How does an antibody hold on to a surface where charges and greasy patches sit side by side? At this site, a largely polar helix lies next to a strand and loop that mix acidic side chains with phenylalanines. Covering the nonpolar parts can pay, but polar groups stripped of water need new partners.

Our target is a sterol binding protein from Thermoplasmata, or possibly one domain of it: MTMEEQLRGLIDKFNKKMAEDEKMRDEVKHLTKTVNIDLDTEKYSFKLENAEIFDFSCTALNEADVVITSTPENLQKLLDKELRPMRAYLTKKITIKGKIQDLMFLKKFF

We start from this antibody Fv: VH: QVKLVESGGGVVQPGRSLRLSCEASGFKVSHYSMHWVRQAPGKGLEWVAVIRESGIYKYYADSVKGRFTISRDNSKNTVFMQMDSLRAEDTAVYYCHRATPLAPDGPDYWGQGTLVTVSS VL: DIQMTQSPSTLSASVGDRVTITCRASQFISNELAWYQQKPGKAPKLLIYKASNLQSGVPSRFSGSGSETHFTLTISSLQPDDVATYYCQEYKKIPWTFGQGTKVEIK

Co-folded model of the target and the binder:
């Protein structure tokens, strides 16, 4: 089992939340980003624009504005709420290449 | 093995409705943005509508906004387009389209098209 | 919205000729441009994506170039099988827009 289904689920939850909550949507609607997720043996990508995630793929883009690096195990712990996003970042269980303005998106995505 | 089959076209009078279907095989429609593109006889291609992967976000060309509704049924792996208040200028072959422009996931796919004729 | 202006509308050339079709976008679209080939009674077929990347299975005589707002499709040596109508399409933003098409014929 790959992380594909779980990532699609997380994306669906994000998109539903943004469609339902205008205040949350306003906090990220200014971002236009390409995102790679590198999980060692698995690679994924998607676009973020106007608070919508779309064009999900099971491949990495050659270049992306945001690169999230982790492992399938650590990502699973985040989804299961066994690992908090800030602790994961500070302990380097997730590393992120991107800009500080991406933090609001990352907090809402995880 | 990827296949898209459109159906539901026909001849109708102005002001009437039609519902187009696009049945997909070889992939899940919920994994891709799915589009409708039309081509009037002897004319070029015109983008009409998209339903995004989530099924939440749907976008339309200005020429059809308020009259056409894109939707999908994941259990049937089928995309629909409800076309209301049809006009003569809606006469076209309607193609279902899966595009993969971001990554080398394989070729983009088009159905064979279904003809909609709107005339008195 | 983005407008795509394609030229020429019709092109007539001999077998073996180098053929060039141009497409101009009304706005910056980076490299998010595709070229399609369409034969009568058939759906469009993708030739080029990201302005210059050749789709798998497309003959190497096809090439694409350009970026930003000016793009070119080139057929280095026109073959009888290349008689078709060609469309450019931007996919940078919804609504997607197509050029009006170029019909390529053999003299």
């Amino acid at each position: 089992m790959t992380m594909e289904e779980q990532l699609r689920g997380l994306i669906d939850k994000f998109n539903k939340k943004m469609a339902e909550d205008e205040k949350m949507r306003d906090e990220v609607k200014h971002l236009t980003k390409t995102v790679n997720i590198d999980l060692d043996t698995e690679k994924y990508s998607f676009k973020l624009e106007n608070a919508e995630i779309f064009d999900f793929s099971c491949t990495a883009l050659n270049e992306a504005d945001v690169v999230i690096t982790s492992t399938p195990e650590n990502l699973q712990k985040l989804l299961d709420k066994e690992l908090r996003p800030m602790r994961a970042y500070l302990t380097k269980k997730i590393t992120i290449k991107g800009k500080i303005q991406d933090l609001m998106f990352l907090k809402k995505f995880f | 093995q990827v296949k898209l089959v459109e159906s539901g076209g026909g001849v109708v009078q102005p002001g009437r409705s039609l519902r187009l279907s696009c049945e997909a095989s070889g992939f899940k429609v919920s994994h891709y943005s799915m589009h409708w593109v039309r081509q009037a006889p002897g004319k070029g291609l015109e983008w009409v509508a998209v339903i995004r992967e989530s099924g939440i976000y749907k976008y339309y060309a200005d020429s059809v906004k308020g009259r056409f509704t894109i939707s999908r049924d994941n259990s049937k792996n089928t995309v629909f387009m409800q076309m209301d208040s049809l006009r003569a200028e809606d006469t076209a072959v309607y193609y279902c389209h899966r595009a993969t422009p971001l990554a080398p996931d394989g070729p983009d796919y088009w159905g064979q098209g279904t003809l909609v004729t709107v005339s008195s | 919205d983005i407008q795509m202006t394609q030229s020429p509308s019709t092109l007539s050339a001999s077998v073996g000729d180098r053929v060039t079709i141009t497409c101009r976008a009304s706005q910056f679209i980076s490299n998010e441009l595709a070229w399609y080939q369409q034969k009568p009674g058939k759906a469009p077929k993708l030739l080029i994506y990201k302005a210059s990347n050749l789709q798998s299975g497309v003959p190497s005589r096809f090439s694409g170039s350009g970026s930003e707002t000016h793009f070119t499709l080139t057929i280095s040596s026109l073959q009888p099988d290349d008689v078709a109508t060609y469309y450019c399409q931007e996919y940078k933003k919804i609504p997607w827009t197509f050029g009006q098409g170029t019909k390529v014929e053999i003299k």

Numbering runs sequentially along each chain. Every structure and every verdict on binding here comes from computation, with no experiment behind it.

## Mutant 1

We begin with heavy-chain isoleucine 56 to valine and light-chain glutamate 32 to arginine. The isoleucine rests against target Asn15 and Lys16, and the glutamate forms a salt bridge with target Lys47. Note that the pair leaves predicted affinity about as it is, so we keep the starting design.

The valine only grazes Asn15, Lys16 and Ala19, while the arginine puts a positive charge near Lys47. Either that salt bridge is worth little, or the two edits offset each other.

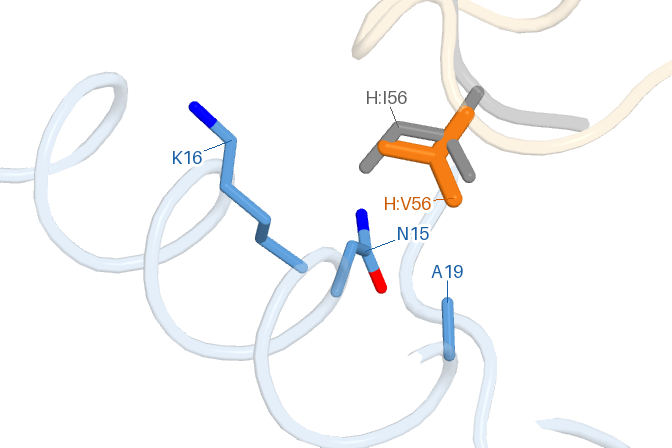
Heavy-chain isoleucine 56 to valine near Asn15, Lys16 and Ala19, with the old side chain gray, the new one orange and target residues blue. Dashes in these pictures mark polar contacts in a single prediction; a bond that most other predictions lack is treated as absent in the text.

## Mutant 2

Two heavy-chain edits follow: tyrosine 57 to phenylalanine and proline 101 to phenylalanine. The tyrosine, in CDR-H2, lies against target Asn15 and Glu52 and hydrogen-bonds to Arg25; the proline has no steady target contact. The predicted outcome for binding is an improvement, and both edits carry forward.

Phe57 keeps the packing and gives up the hydrogen bond, suggesting that the ring matters more than the hydroxyl. Phe101 makes no steady contact either, but we cannot exclude an indirect contribution.

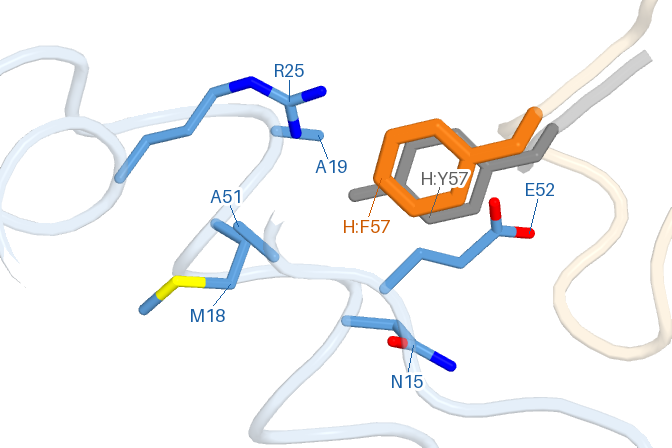
Heavy-chain tyrosine 57 to phenylalanine near target Asn15, Arg25 and Glu52.

## Mutant 3

Now take heavy-chain serine 33 to isoleucine and glutamate 53 to tryptophan. The serine brushes target Asp55. The glutamate, despite Asp55's like charge, leans on Phe54 and hydrogen-bonds to the backbone of Asp55 and Phe56. With these edits, the target is predicted to be engaged far worse than by the running best.

No reliable complex emerges. Tryptophan probably cannot reproduce those backbone bonds, though isoleucine may also crowd the loop.

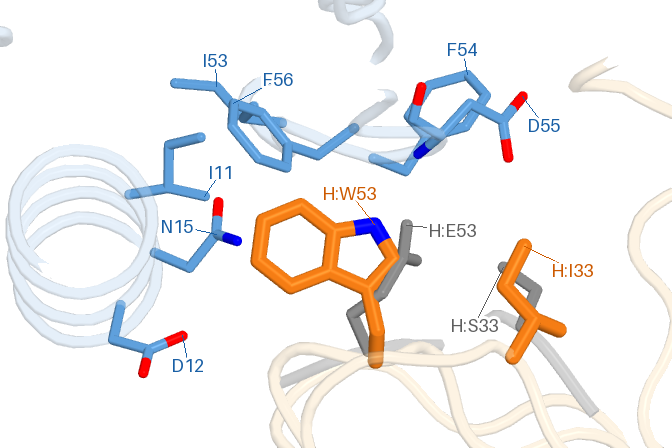
Heavy-chain glutamate 53 to tryptophan and serine 33 to isoleucine near target Phe54, Asp55 and Phe56.

## Mutant 4

Here we have heavy-chain histidine 31 to aspartate and phenylalanine 57 to tryptophan. The histidine packs against and hydrogen-bonds to target Arg8; the phenylalanine covers Asn15 and Glu52. Relative to the running best, the pair seems to strongly disfavor complex formation in the model.

The antibody cannot be placed with confidence. Aspartate might look a natural partner for arginine, but it sacrifices the ring, and tryptophan may be too bulky. Either could be responsible.

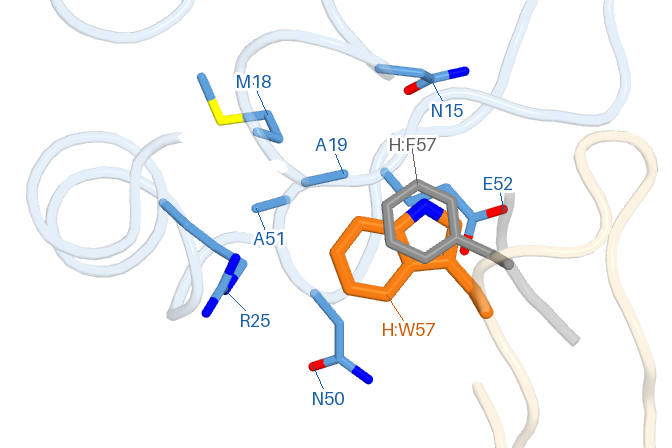
Heavy-chain phenylalanine 57 to tryptophan near target Asn15, Ala19 and Glu52.

## Mutant 5

Consider heavy-chain isoleucine 56 to phenylalanine and phenylalanine 57 to arginine. The first currently touches target Lys16, the second Asn15 and Glu52. Introduce both, and what you get is a decline in predicted binding.

Phe56 reaches Asn15 and Ala19. Arg57 forms a salt bridge with Glu52 and a hydrogen bond to the backbone of Asn50, but it also approaches Arg25. That repulsion may outweigh the new bonds, though Phe56 could share the blame.

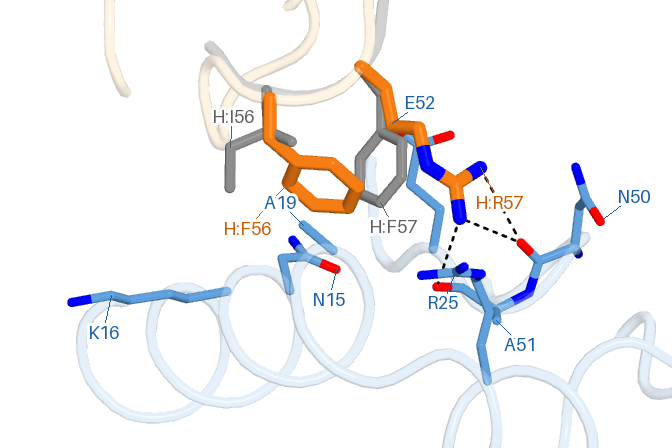
Heavy-chain phenylalanine 57 to arginine and isoleucine 56 to phenylalanine near target Asn15, Arg25 and Glu52.

## Mutant 6

Next come heavy-chain serine 54 to glutamine and tyrosine 59 to lysine. The serine skims target Asn15, and the tyrosine hydrogen-bonds to Glu52. Engineered into the running best, these edits greatly loosen predicted binding.

We get no trustworthy arrangement. Glutamine may need too much room, or flexible lysine may replace a firmly positioned hydroxyl poorly.

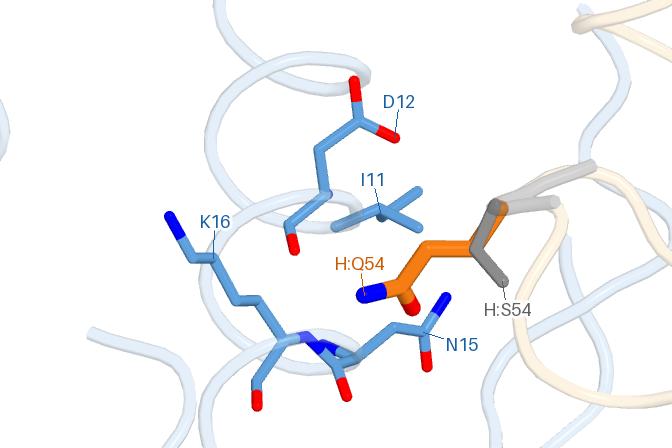
Heavy-chain serine 54 to glutamine, laid onto the earlier design's pose, near target Asp12 and Asn15.

## Mutant 7

We turn to heavy-chain glutamate 53 to valine and leucine 102 to asparagine. The glutamate holds the target's loop backbone, while the leucine, in CDR-H3, sits against Asp55 and Leu61. Note that expected affinity falls sharply.

The binding geometry is left uncertain. Valine's side chain cannot hydrogen-bond and asparagine suits Leu61 poorly, so both edits plausibly cost something.

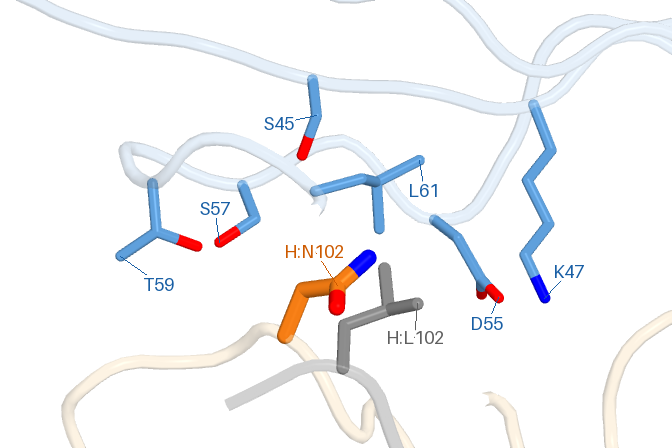
Heavy-chain leucine 102 to asparagine near target Lys47, Asp55 and Leu61.

## Mutant 8

One change is made: heavy-chain threonine 100 to asparagine, at a CDR-H3 position with no steady target contact. The computed outcome is an improvement in binding, and this becomes the running best.

Asn100 settles against target Asp55, and heavy-chain Phe57 picks up Ala19. The credit belongs to this edit, probably because the amide reaches the polar loop without bringing another negative charge.

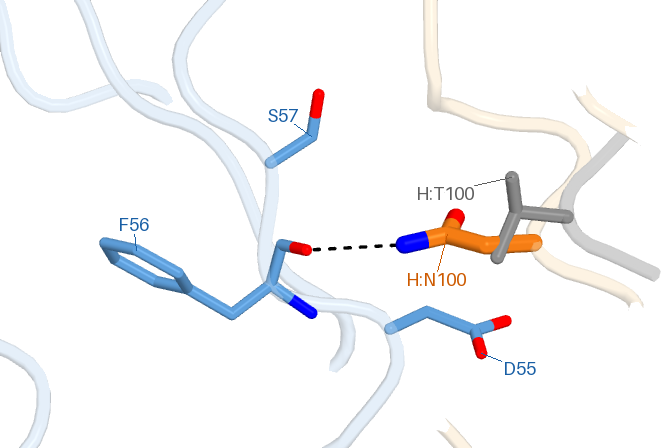
Heavy-chain threonine 100 to asparagine near target Asp55, Phe56 and Ser57.

## Mutant 9

Take heavy-chain arginine 52 to lysine and tyrosine 59 to serine. The arginine lies across target Glu52 and Phe54, forming a salt bridge with the glutamate, to which the tyrosine also hydrogen-bonds. With both edits in place, modelled engagement is far worse than for the running best.

No dependable pose results. Lysine keeps the charge but lacks arginine's flat end, and serine is probably too short to reach Glu52.

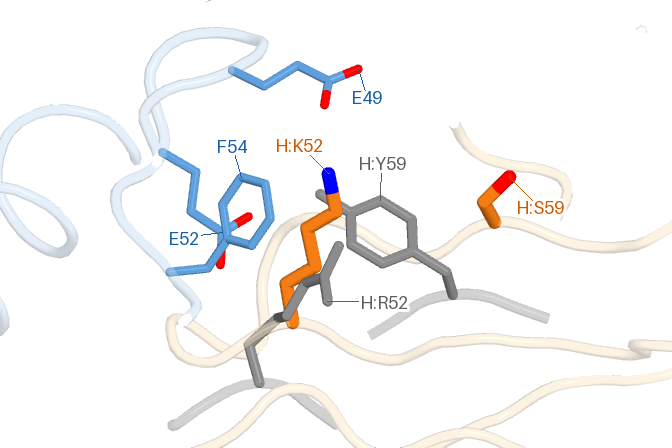
Heavy-chain arginine 52 to lysine and tyrosine 59 to serine near target Glu49, Glu52 and Phe54.

## Mutant 10

This mutant combines heavy-chain arginine 52 to glycine with light-chain lysine 92 to proline. The arginine covers target Glu52 and Phe54; the lysine just brushes Glu49. Relative to the running best, the prediction strongly disfavors complex formation.

The model settles on no convincing complex. Glycine removes a central side chain, and proline may distort CDR-L3.

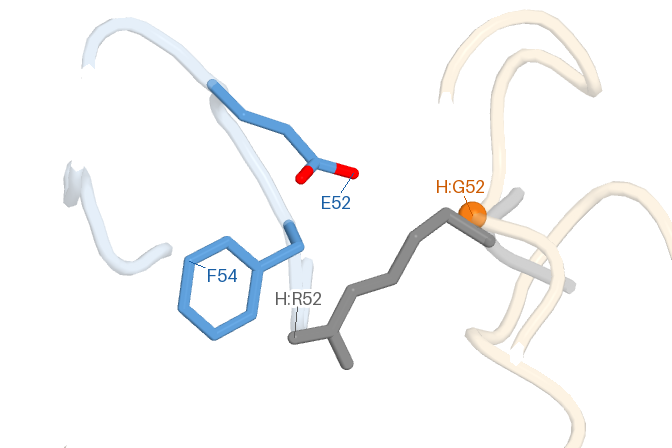
Heavy-chain arginine 52 to glycine near target Glu52 and Phe54.

## Mutant 11

Now we try heavy-chain arginine 52 to phenylalanine alone, at the same contact with target Glu52 and Phe54. Introduce it, and you get a steep decline in predicted binding.

The placement is again unreliable. A ring could suit Phe54, but this one would presumably cover Glu52 without offering a polar partner.

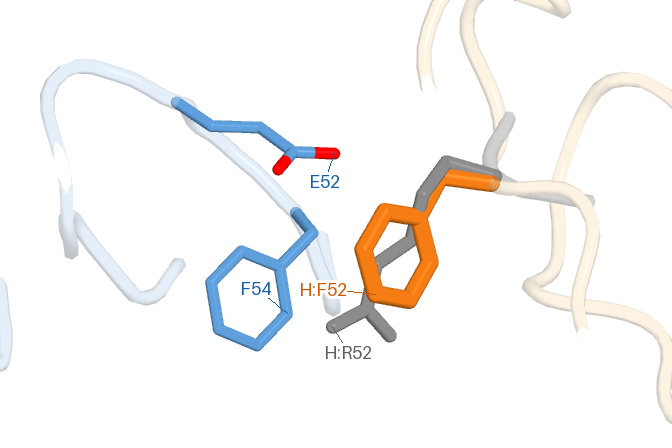
Heavy-chain arginine 52 to phenylalanine near target Glu52 and Phe54.

## Mutant 12

The edits here are heavy-chain histidine 31 to isoleucine and proline 104 to valine. The histidine rests on target Arg8, and the proline grazes Thr59. Built into the running best, they loosen modelled binding considerably.

Ile31 hardly reaches Arg8, while Val104 packs against Thr59. Heavy-chain Arg52 gains a salt bridge to Glu49, heavy-chain Phe57 meets Arg25, and the backbone of light-chain Tyr91 bonds to Lys47. Losing the histidine ring or the proline's stiffness may matter, but the contacts hardly explain so large a drop.

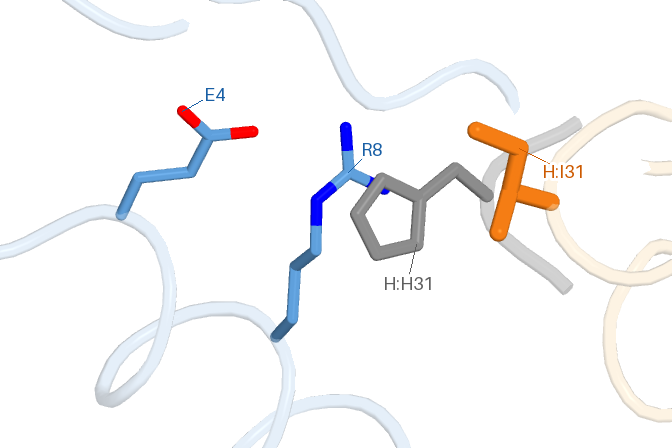
Heavy-chain histidine 31 to isoleucine near target Glu4 and Arg8.

## Mutant 13

Consider heavy-chain arginine 52 to histidine, replacing the residue that bridges to target Glu52 and covers Phe54. Note that predicted affinity stays about level, so the running best stands.

His52 touches both residues without the salt bridge. Elsewhere in the heavy chain, Ser33 bonds to Asp55 and Ser54 to Glu52, while Phe57 trades Asn15 for Met18 and His31 loses Arg8. Those shifts may compensate, but a flat, polar group seems the common thread at position 52.

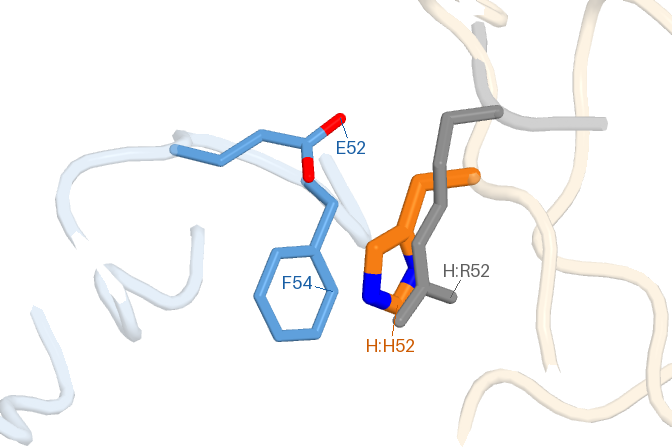
Heavy-chain arginine 52 to histidine near target Glu52 and Phe54.

## Mutant 14

The next change is light-chain lysine 92 to arginine, where the lysine makes only glancing contact with target Glu49. The predicted outcome for binding is a decline.

Arginine touches Glu49 just as lightly, so the contacts offer no explanation.

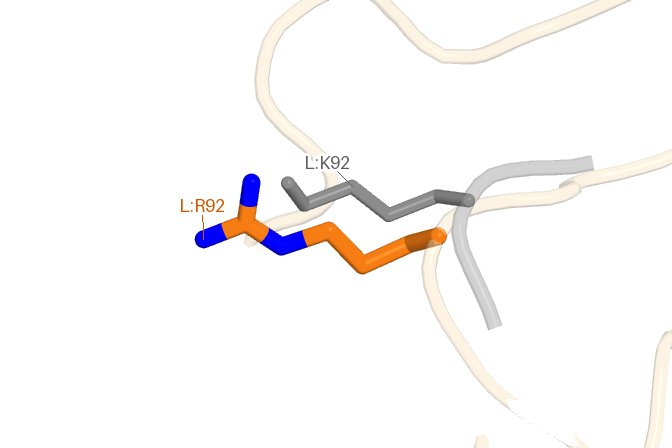
Light-chain lysine 92 to arginine, with no target residue close enough to be drawn.

## Mutant 15

We pair heavy-chain isoleucine 56 to valine with heavy-chain proline 107 to leucine. The isoleucine touches target Lys16, and the proline has no steady contact. With these in place, the target is predicted to be engaged better than by the running best, and we keep both.

Val56 nestles against Asn15, Lys16 and Ala19, and heavy-chain Ser54 gains hydrogen bonds to Asp12 and Asn15. Leu107 still makes no steady contact. The smaller valine may let CDR-H2 sit closer to the helix. Yet it brought no net gain in mutant 1, so Leu107 or the changed background may matter.

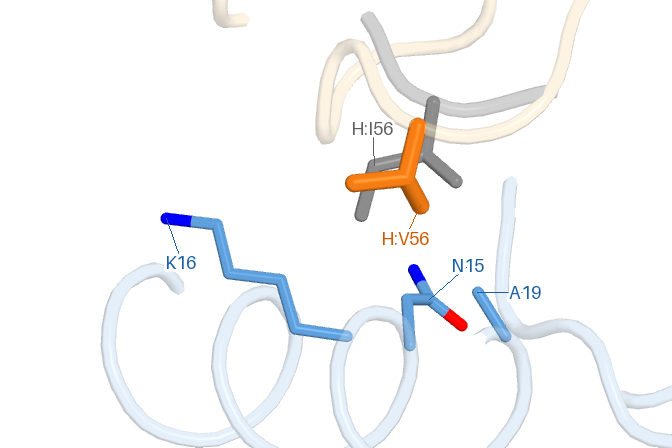
Heavy-chain isoleucine 56 to valine near target Asn15, Lys16 and Ala19.

## Mutant 16

Take heavy-chain arginine 52 to lysine with tyrosine 59 to glutamate. Both original residues bond to target Glu52, and the arginine also covers Phe54. Relative to the running best, the pair seems to weigh heavily against the modelled complex.

No credible pose appears. Beyond losing arginine's flat end, we probably put a negative charge beside Glu52.

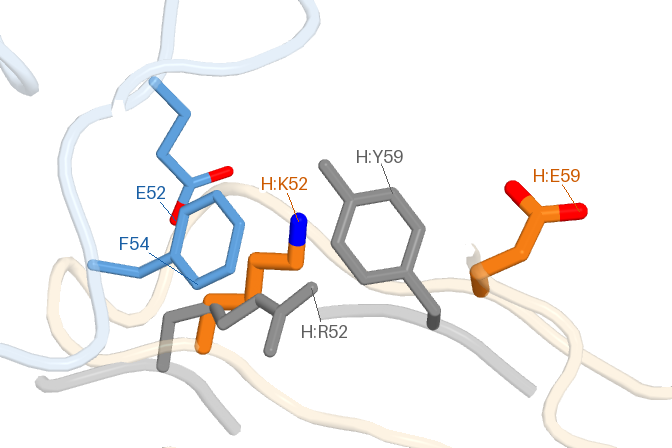
Heavy-chain arginine 52 to lysine and tyrosine 59 to glutamate near target Glu52 and Phe54.

## Mutant 17

Here we make heavy-chain serine 54 to histidine and phenylalanine 57 to histidine. The serine hydrogen-bonds to target Asp12 and Asn15; the phenylalanine spans Asn15, Met18, Ala19 and Glu52. Introduce both, and predicted binding declines.

His54 touches Asn15 and bonds to Glu52, while His57 retains only Glu52. Heavy-chain Val56 loses Asn15 and Ala19, although heavy-chain Pro104 gains Thr59. The likely cost is a weaker hold on the helix.

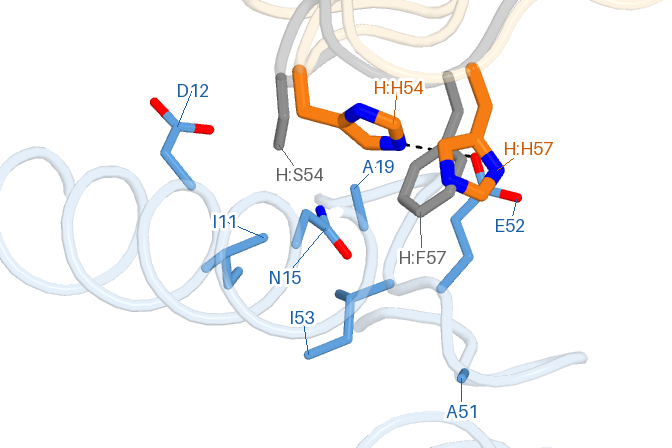
Heavy-chain serine 54 to histidine and phenylalanine 57 to histidine near target Asp12, Asn15, Ala19 and Glu52.

## What this target wants

The overall best is mutant 15, with a confidently modelled interface and far better predicted binding than the start. It carries heavy-chain Val56, Phe57, Asn100, Phe101 and Leu107: VH: QVKLVESGGGVVQPGRSLRLSCEASGFKVSHYSMHWVRQAPGKGLEWVAVIRESGVFKYYADSVKGRFTISRDNSKNTVFMQMDSLRAEDTAVYYCHRANFLAPDGLDYWGQGTLVTVSS VL: DIQMTQSPSTLSASVGDRVTITCRASQFISNELAWYQQKPGKAPKLLIYKASNLQSGVPSRFSGSGSETHFTLTISSLQPDDVATYYCQEYKKIPWTFGQGTKVEIK

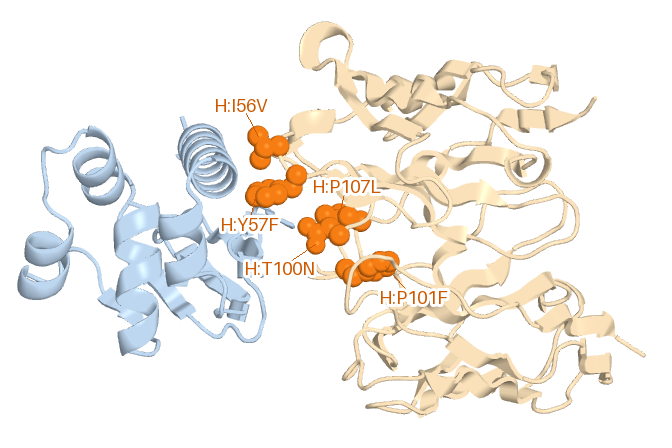
The final complex, with the target pale blue, the binder pale orange and side chains that differ from the start as orange spheres.

The predictions favor an interface carried by the heavy chain, especially CDR-H2. Along the target's helix, they favor heavy-chain His31 against Arg8, a small hydrogen-bonding Ser54 at Asp12 and Asn15, compact Val56 by Lys16, and nonpolar Phe57 over Met18 and Ala19.

At target Glu52 and Phe54, they favor a flat, polar side chain at heavy-chain position 52, arginine or histidine, with Tyr59 alongside. For the target's loop, they favor heavy-chain Glu53 and Asn100 bonding to the backbone, and hydrophobic Leu102 against Phe46 and Leu61. Light-chain Glu32 pairs with target Lys47, though that bridge may be dispensable.

The predictions argue against phenylalanine at heavy-chain position 52 and arginine at light-chain position 92. More tentatively, since these edits came in pairs, avoid lysine or glycine at heavy-chain 52, bulk at 54, positive charge at 57, and replacing His31, Glu53 or Tyr59.